The target is the bacterial SMC-Scp complex subunit ScpB.

Target sequence: MRENESKTKVTQELFNERTISDESIVEALIAASPEPISEYKISRATGIDPQRITKIVDDLNRQYRNSGRSFEIRYIAGGYSFYVLPDFAPWLEELASRTSLHITRSMLEVLAIVAVKQPVTKKVIDKIRGVNSIGPLQQLLSERLITIKGRAKTPGRPFIYVTTKRFLKLFGLEKDSDIPKIEELKELFEEK

Starting minibinder sequence: MSKETRRQYFEEFIKLAYETLELALAGDLSEEERKKLKAEQDKKWAEMEKKLTKLYNESLKEEQ

Backbone model:
Amino acid sequence: MRENESKTKVTQELFNERTISDESIVEALIAASPEPISEYKISRATGIDPQRITKIVDDLNRQYRNSGRSFEIRYIAGGYSFYVLPDFAPWLEELASRTSLHITRSMLEVLAIVAVKQPVTKKVIDKIRGVNSIGPLQQLLSERLITIKGRAKTPGRPFIYVTTKRFLKLFGLEKDSDIPKIEELKELFEEK
Amino acid sequence: MSKETRRQYFEEFIKLAYETLELALAGDLSEEERKKLKAEQDKKWAEMEKKLTKLYNESLKEEQ
Repeated sequence: MRENESKTKVTQELFNERTISDESIVEALIAASPEPISEYKISRATGIDPQRITKIVDDLNRQYRNSGRSFEIRYIAGGYSFYVLPDFAPWLEELASRTSLHITRSMLEVLAIVAVKQPVTKKVIDKIRGVNSIGPLQQLLSERLITIKGRAKTPGRPFIYVTTKRFLKLFGLEKDSDIPKIEELKELFEEK
Repeated sequence: MSKETRRQYFEEFIKLAYETLELALAGDLSEEERKKLKAEQDKKWAEMEKKLTKLYNESLKEEQ
């Protein structure tokens, strides 16, 4: 009885040793964040000193390597994010090929409207297209070609969509002003 | 793919999108003319989808 209870208790401590450590908290926040998360944002959420967060990440990465994990935490674009090690690129490339990163006409139509009408709401996009754009908008958000800048100050407080720096880089544009405005397009193409 | 080529693809893409809107709003075309122009436009969009899909996937490989 005492031996079995001791064995069960030790097993629970080994597997359910979910004492919430600073290390576990930092790991969880980085894992849950869809964007790179800065040490300062982690610090504000946790009270953990930013210098300690850096050390925690180094320790986590050492643990990942010692246990042969397929990923590590990197500091890129002003924050921490998980990255799959380059050794796994062939399988990731095959996965991406199967899921098809096909950019559809609907996605391109929505992208064009956002590019020239930004900042723009879904209502305006739907009015121009004559169809619901929720699907293409979700896909463009997931590909980070557009982002939500905020909410309009009109009733309902709808999301406001804009293009991203990734959009500019994709098309070889240097700045937002390289994108023609809708009024400029109408004048230009109507004069042809 | 070069920066200049990416810029050219952007301009072609935006022009095609505007032409698509222009066709949808044209009120003086016969049903036969509209069908013919729409078919030509569908071909242009299919080619544009291939170009921009390739461009996008190449950009993913450049990101680390």

All structures and effects on binding described here are computed, and none has been tested by experiment.

The first mutant carries Arg6Phe in helix 1 of the binder and ranks far worse than the starting design. Arg6 hydrogen-bonds to the backbone of target Lys169 and lies against Leu170 and Phe171. Phenylalanine keeps only the Phe171 contact, and binder Lys3 also loses touch with target Gly172. The ring cannot donate a hydrogen bond, which probably accounts for part of the drop.

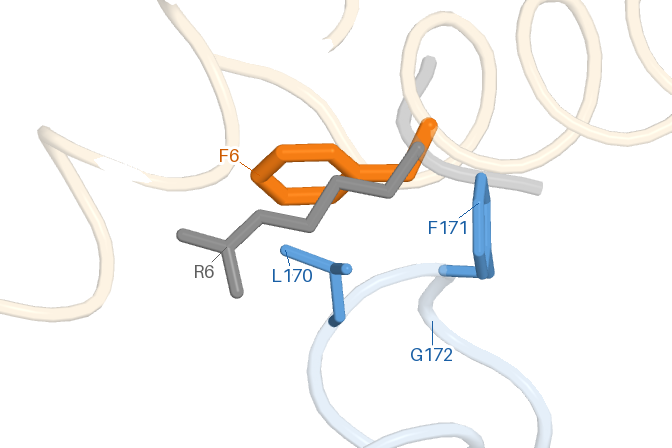
Arg6Phe near target Leu170, Phe171 and Gly172, with the old binder laid onto the new pose, the old side chain in gray, the new one in orange and target residues in blue. Here and below, any dashes link polar atoms that lie close in one sampled model; only those that persist from model to model count as bonds in the text.

Combining Lys3Arg in helix 1 with Thr53Asn in helix 2 strengthens predicted binding. Arg3 stays against target Gly172 but gives up the lysine's salt bridge to Glu174. Asn53 preserves the threonine's hydrogen bond to the backbone of target Ile103 and also settles against His102 and Ile103. A closer fit to this loop is a plausible cause, though neither substitution is tested alone. This mutant becomes the working design.

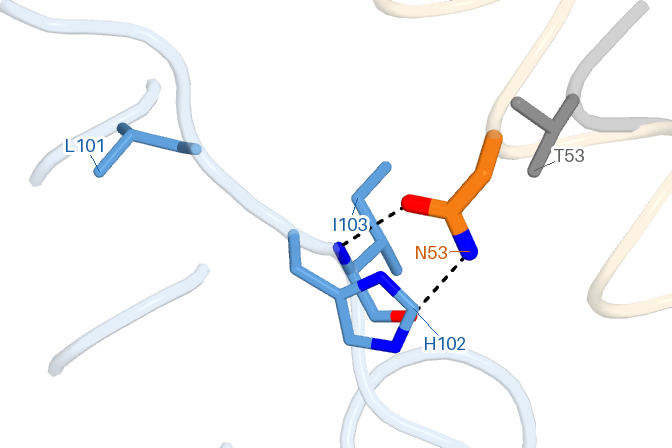
Thr53Asn beside target Leu101, His102 and Ile103.

Ser59Phe, toward the end of helix 2, outperforms the working design in silico. The small serine only grazes target Leu170, whereas phenylalanine rests against Arg166, Lys169 and Leu170. Arginine and lysine have long hydrocarbon stems beneath their charged tips, so together with leucine they can offer a ring a nonpolar bed. That gain seems to outweigh the contacts lost between binder Arg7 and target Leu173 and between binder Phe13 and target Phe167. Phe59 is kept.

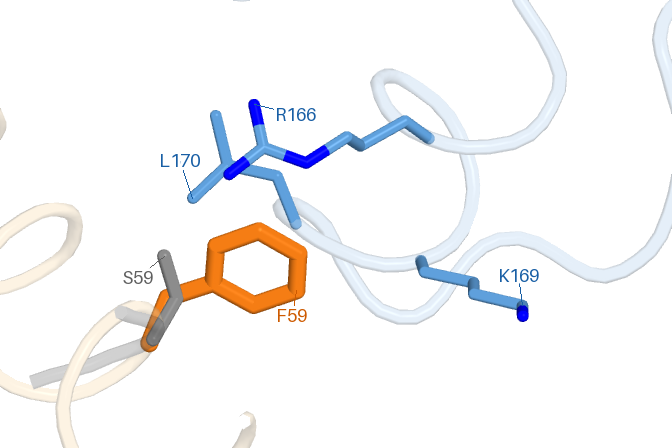
Ser59Phe with target Arg166, Lys169 and Leu170.

Leu55Asn with Glu63Ala, both in helix 2, is expected to reduce affinity. Leu55 covers target Leu170 and Phe171, while the polar asparagine finds no lasting partner. Ala63 touches target Lys169 and Leu170 but cannot replace the glutamate's salt bridge to Arg166. Binder Leu52 also parts from target Phe171. Lost hydrophobic cover, the lost charge pair or both may be responsible, and neither substitution is retained.

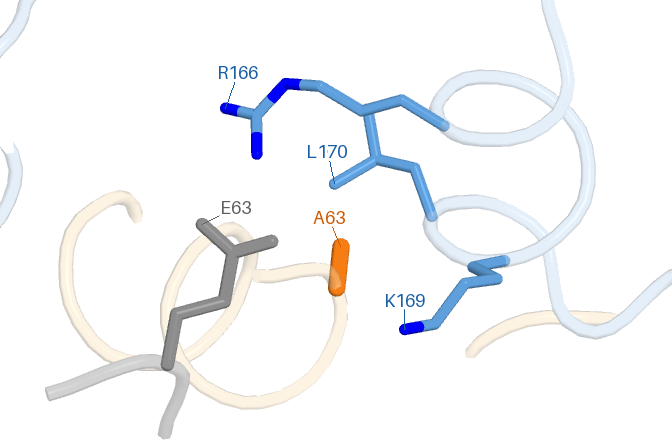
Glu63Ala near target Arg166, Lys169 and Leu170, with the old binder laid onto the new pose.

The helix 2 mutant bearing Leu52Asp and Asn57Ser ranks worse than the working design. Aspartate sits against the same target residues as leucine, Leu108 and Phe171, but shielding a charge from water beside nonpolar groups is usually costly. Ser57 loses the asparagine's light touch on target Leu101, and binder Tyr56 no longer leans on target Glu143. The aspartate is the likelier cause, though the pair leaves that open. Both are dropped.

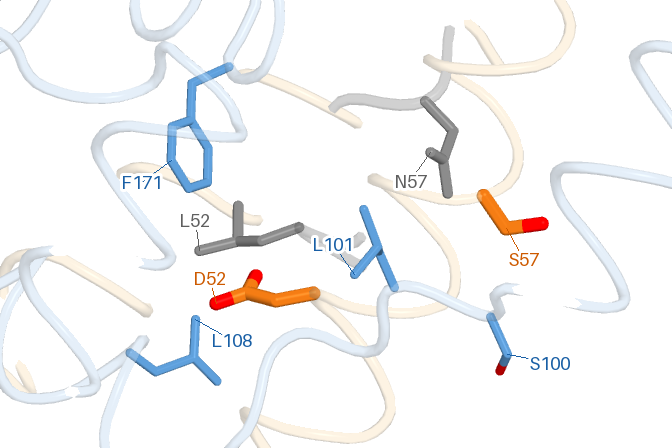
Leu52Asp and Asn57Ser with target Ser100, Leu101, Leu108 and Phe171.

In helix 1, Lys15Gln together with Leu21Ile is predicted to boost binding. Gln15 meets target Phe189 just as lysine does. Ile21 retains the leucine's contacts with target Lys117 and Ile128 and adds Ile113 and Ile182, suggesting that its different branching suits this largely nonpolar patch. Binder Phe13, Ala17 and Trp45 also gain contacts with target Phe167, Val116 and Ala112, respectively. The credit belongs to the pair, and both substitutions enter the working design.

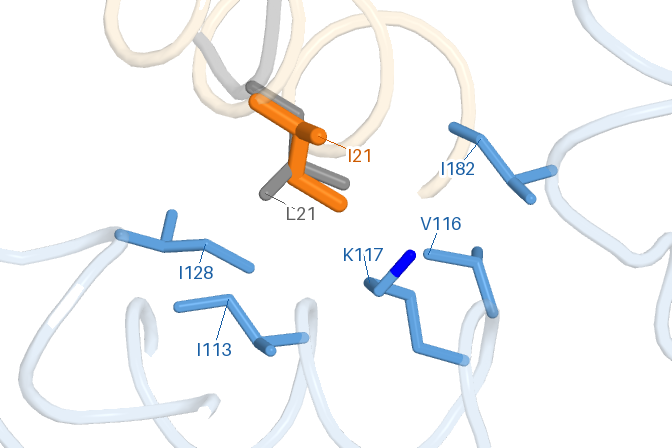
Leu21Ile among target Ile113, Val116, Lys117, Ile128 and Ile182.

Leu25Glu, farther along helix 1, leaves predicted binding about the same. Leucine has no stable partner on the target, while glutamate forms a salt bridge with target Lys117, and binder Glu22 pairs with target Lys186. Charge pairs at an interface rim often earn little because water already solvates both partners well, which may be the case here. The working design keeps Leu25.

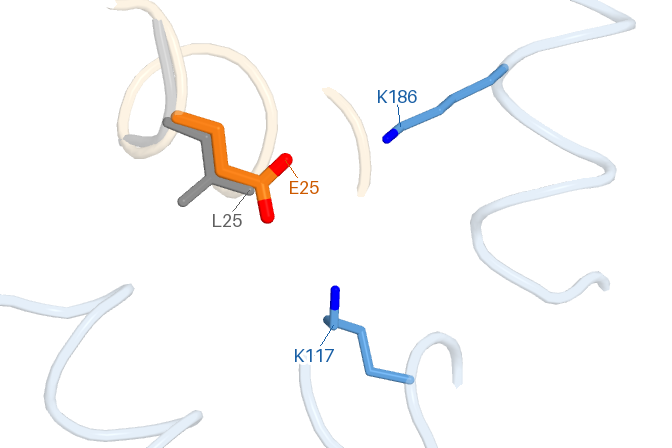
Leu25Glu with target Lys117 and Lys186.

With Lys38Thr and Leu52Tyr in helix 2, the mutant underperforms in silico. Thr38 removes a positive charge from near target Arg105, which should if anything help. Tyr52 reaches beyond target Leu108 and Phe171 to Ile103, Leu111 and Leu170, but binder Trp45 loses target Ala112, and binder Asn53 loses a hydrogen bond to target His102. Taken with the aspartate result, this suggests that position 52 prefers a moderately sized, wholly nonpolar side chain, although neither mutant isolates it. The pair is set aside.

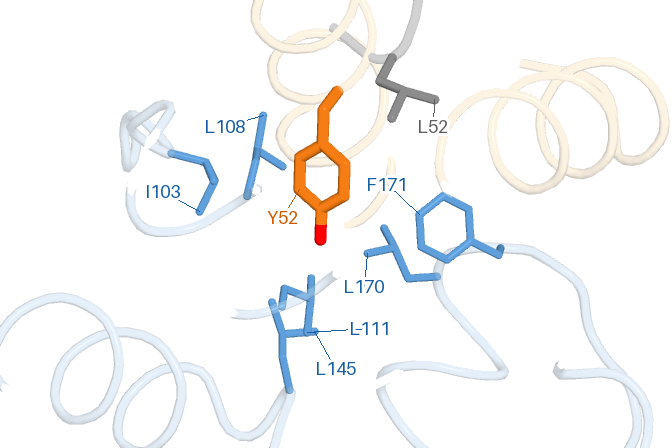
Leu52Tyr among target Ile103, Leu108, Leu111, Leu145, Leu170 and Phe171.

Tyr18Phe in helix 1 ranks level with the working design. Tyrosine lies across target Ile182, Leu185, Lys186 and Phe189 and hydrogen-bonds to Glu190; phenylalanine keeps only Ile182. Binder Glu22 is no longer close to the like charge of target Glu190, which might compensate, but the contacts do not clearly explain why so little changes. Tyr18 stays.

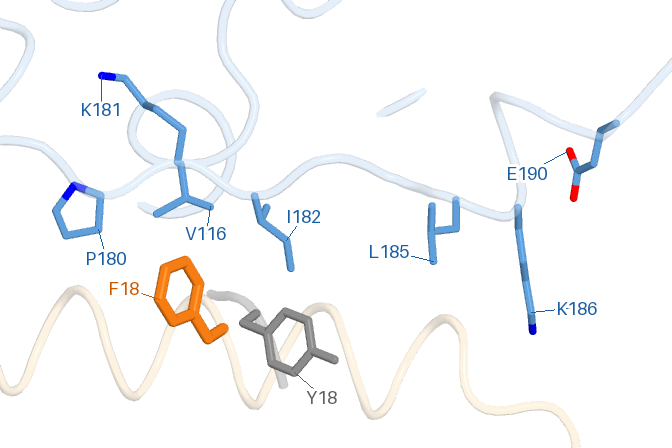
Tyr18Phe with target residues including Ile182, Leu185, Lys186 and Glu190.

Arg7Gln, early in helix 1, has no clear effect on predicted affinity. Arginine only brushes target Leu173, and glutamine instead hydrogen-bonds to the backbone of Gly172 in the same loop. The new bond may simply replace one with water. The substitution is not adopted.

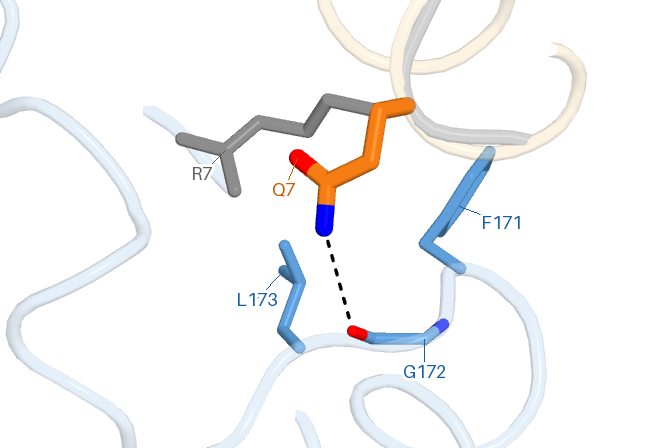
Arg7Gln near target Phe171, Gly172 and Leu173, with the old binder laid onto the new pose.

The Lys35Ala mutant, altered in helix 2, performs much like the working design in silico. Neither side chain makes sustained contact with the target, so trimming the lysine presumably takes nothing from the interface. The working design is unchanged.

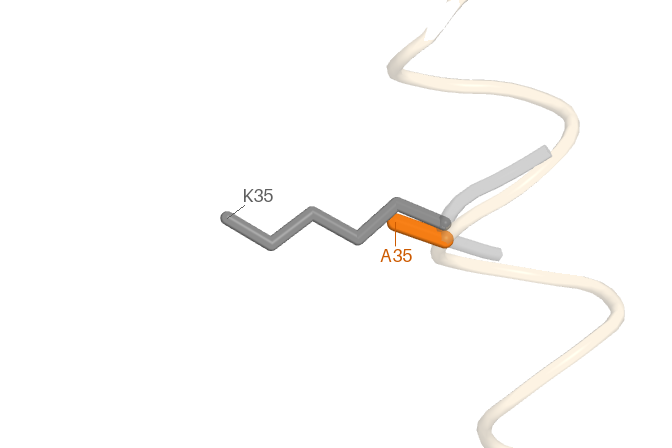
Lys35Ala, with no target residue close enough to be drawn.

When Arg7Gln is joined by Lys54Val in helix 2, predicted binding holds steady. Gln7 again bonds to the backbone of target Gly172, and position 54 stays clear of the target as either lysine or valine. Binder Trp45 loses its contact with target Ala112 at no evident cost. Neither substitution is carried forward.

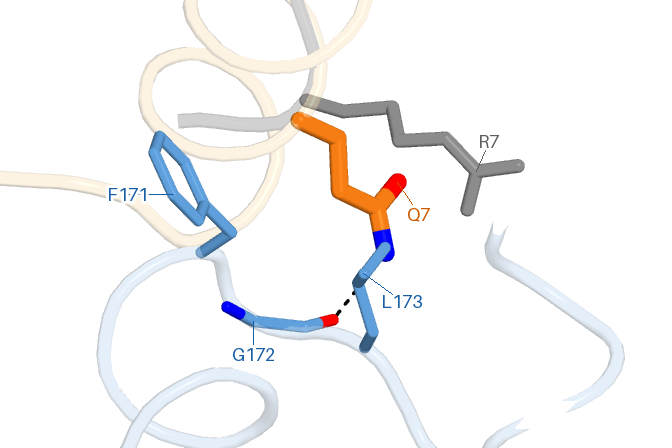
Arg7Gln beside target Phe171, Gly172 and Leu173.

Pairing Arg7Gln with Leu25Glu, at opposite ends of helix 1, gives about the same rank as the working design. Glu25 again forms its salt bridge with target Lys117, and binder Tyr56 picks up target Leu101. Gln7 now has no persistent contact, which suggests that its backbone hydrogen bond is marginal. The pair is not kept.

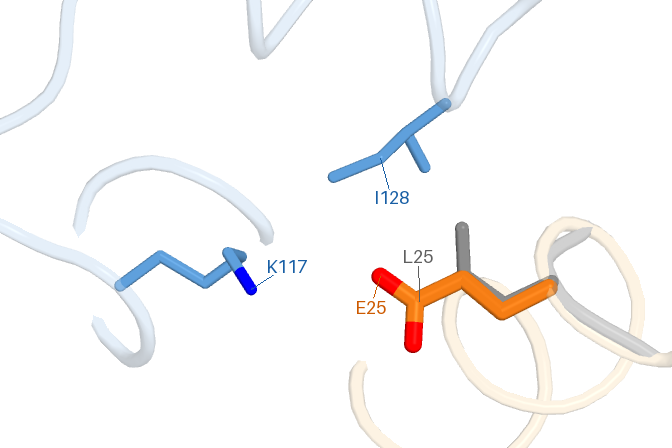
Leu25Glu near target Lys117 and Ile128, with the old binder laid onto the new pose.

Ala24Met in helix 1 plus Trp45Arg in helix 2 is predicted to diminish binding. Tryptophan spreads over target Arg105, Leu108, Glu109 and Ala112, whereas arginine engages only Glu109, forming a salt bridge. Met24 adds target Lys127 and Phe189 to the alanine's Ile128 contact, while binder Ile14, Gln15 and Tyr18 lose target Leu185, Phe189 and Lys186, respectively. A charge pair probably cannot replace the broad indole ring, though the bulkier methionine may also unsettle helix 1. Both are discarded.

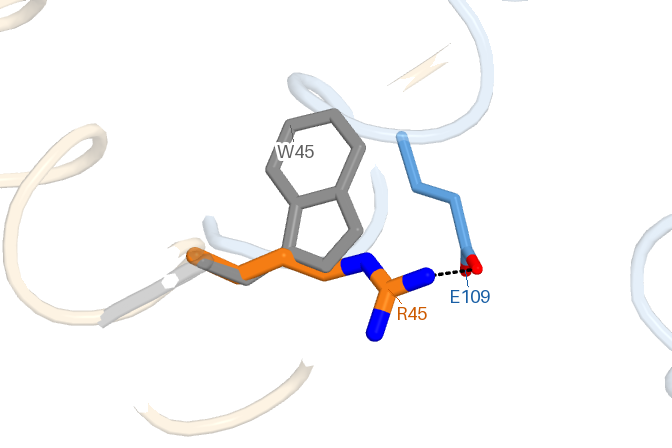
Trp45Arg with target Glu109, the old binder laid onto the new pose.

For the helix 1 combination of Tyr18Phe and Leu25Glu, expected affinity is essentially unchanged. This time Phe18 keeps the tyrosine's contacts with target Ile182, Leu185, Lys186 and Phe189, lacking only the hydrogen bond to Glu190. Glu25 pairs with target Lys117, and binder Asn53 loses its bond to target His102. The result matches that of each substitution alone, and the working design stands.

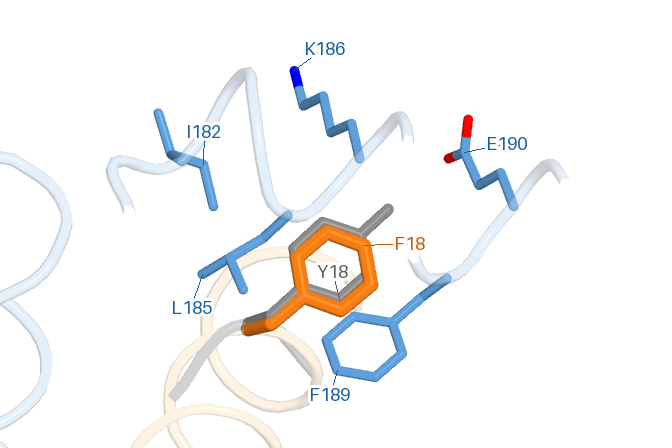
Tyr18Phe with target Ile182, Leu185, Lys186, Phe189 and Glu190.

A mutant with Arg7Gln and Tyr18Phe, also in helix 1, ranks on a par with the working design. Gln7 has no firm contact, and Phe18 shifts toward target Val116, Pro180 and Lys181 while retaining Ile182 and Leu185. This surface appears to accept a ring in several placements, with or without the hydroxyl. Neither substitution is taken up.

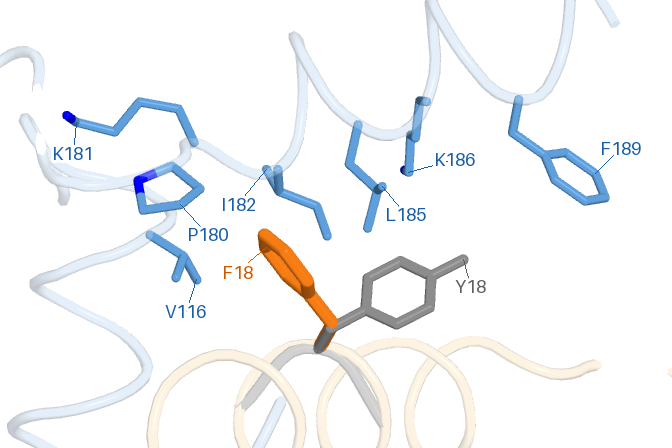
Tyr18Phe with target residues including Val116, Pro180, Lys181, Ile182 and Leu185.

Leu25Glu in helix 1 with Lys54Val in helix 2 makes little difference to predicted binding. Glu25 now bridges to both target Lys117 and Lys186, while Val54 remains out of contact. Even this fuller charge pairing brings no clear benefit, consistent with competition from water, so the working design remains as it is.

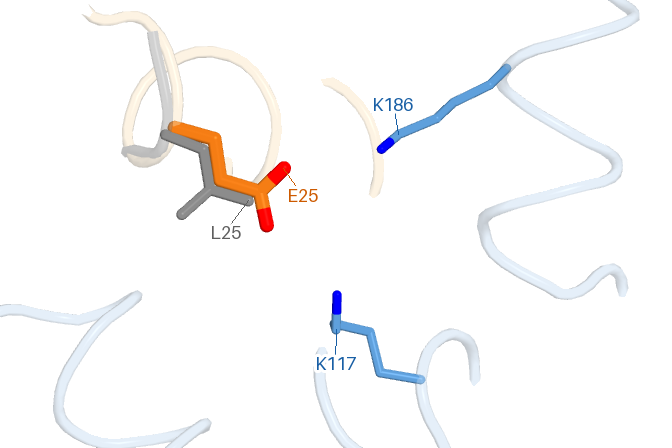
Leu25Glu alongside target Lys117 and Lys186.

The best design overall carries Lys3Arg, Lys15Gln, Leu21Ile, Thr53Asn and Ser59Phe. It ranks far better than the starting design, and its interface is predicted with confidence.

Final sequence: MSRETRRQYFEEFIQLAYETIELALAGDLSEEERKKLKAEQDKKWAEMEKKLNKLYNEFLKEEQ

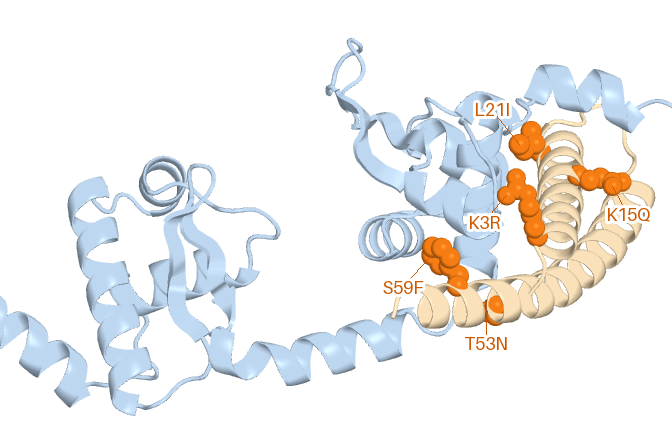
The whole final complex, with the target in pale blue, the binder in pale orange and the side chains that differ from the start as orange spheres.

Against ScpB, the predictions favor a broad nonpolar face built from both binder helices. On helix 1, aromatic Phe10 and Phe13 cover the region around target Phe167 and Phe171, and Ile14 meets target Val116, Pro180 and Leu185. Position 18 accepts tyrosine or phenylalanine, and isoleucine at 21, favored together with Gln15, fits among the target's isoleucines. On helix 2, the models favor the wide ring of Trp45 over target Leu108 and its neighbors, leucines at 52 and 55 against target Phe171, and phenylalanine at 59 beside target Leu170, the only gain traced to a single substitution.

Polar contacts border this face. Binder Glu49 and Asn53 hydrogen-bond to the target loop around His102, binder Tyr56 bonds to target Glu143, and binder Asp42 and Glu63 pair with target Arg105 and Arg166. The predictions argue most strongly against replacing binder Arg6 with phenylalanine. On the less direct evidence of paired substitutions, they also disfavor charge or extra bulk at 52, a polar residue at 55 with loss of the acid at 63, and arginine at 45 with a larger residue at 24. Extra salt bridges from position 25 and the substitutions tried at 7, 35 and 54 offer little, so the predictions favor a closer nonpolar fit over additional charge pairs at the rim.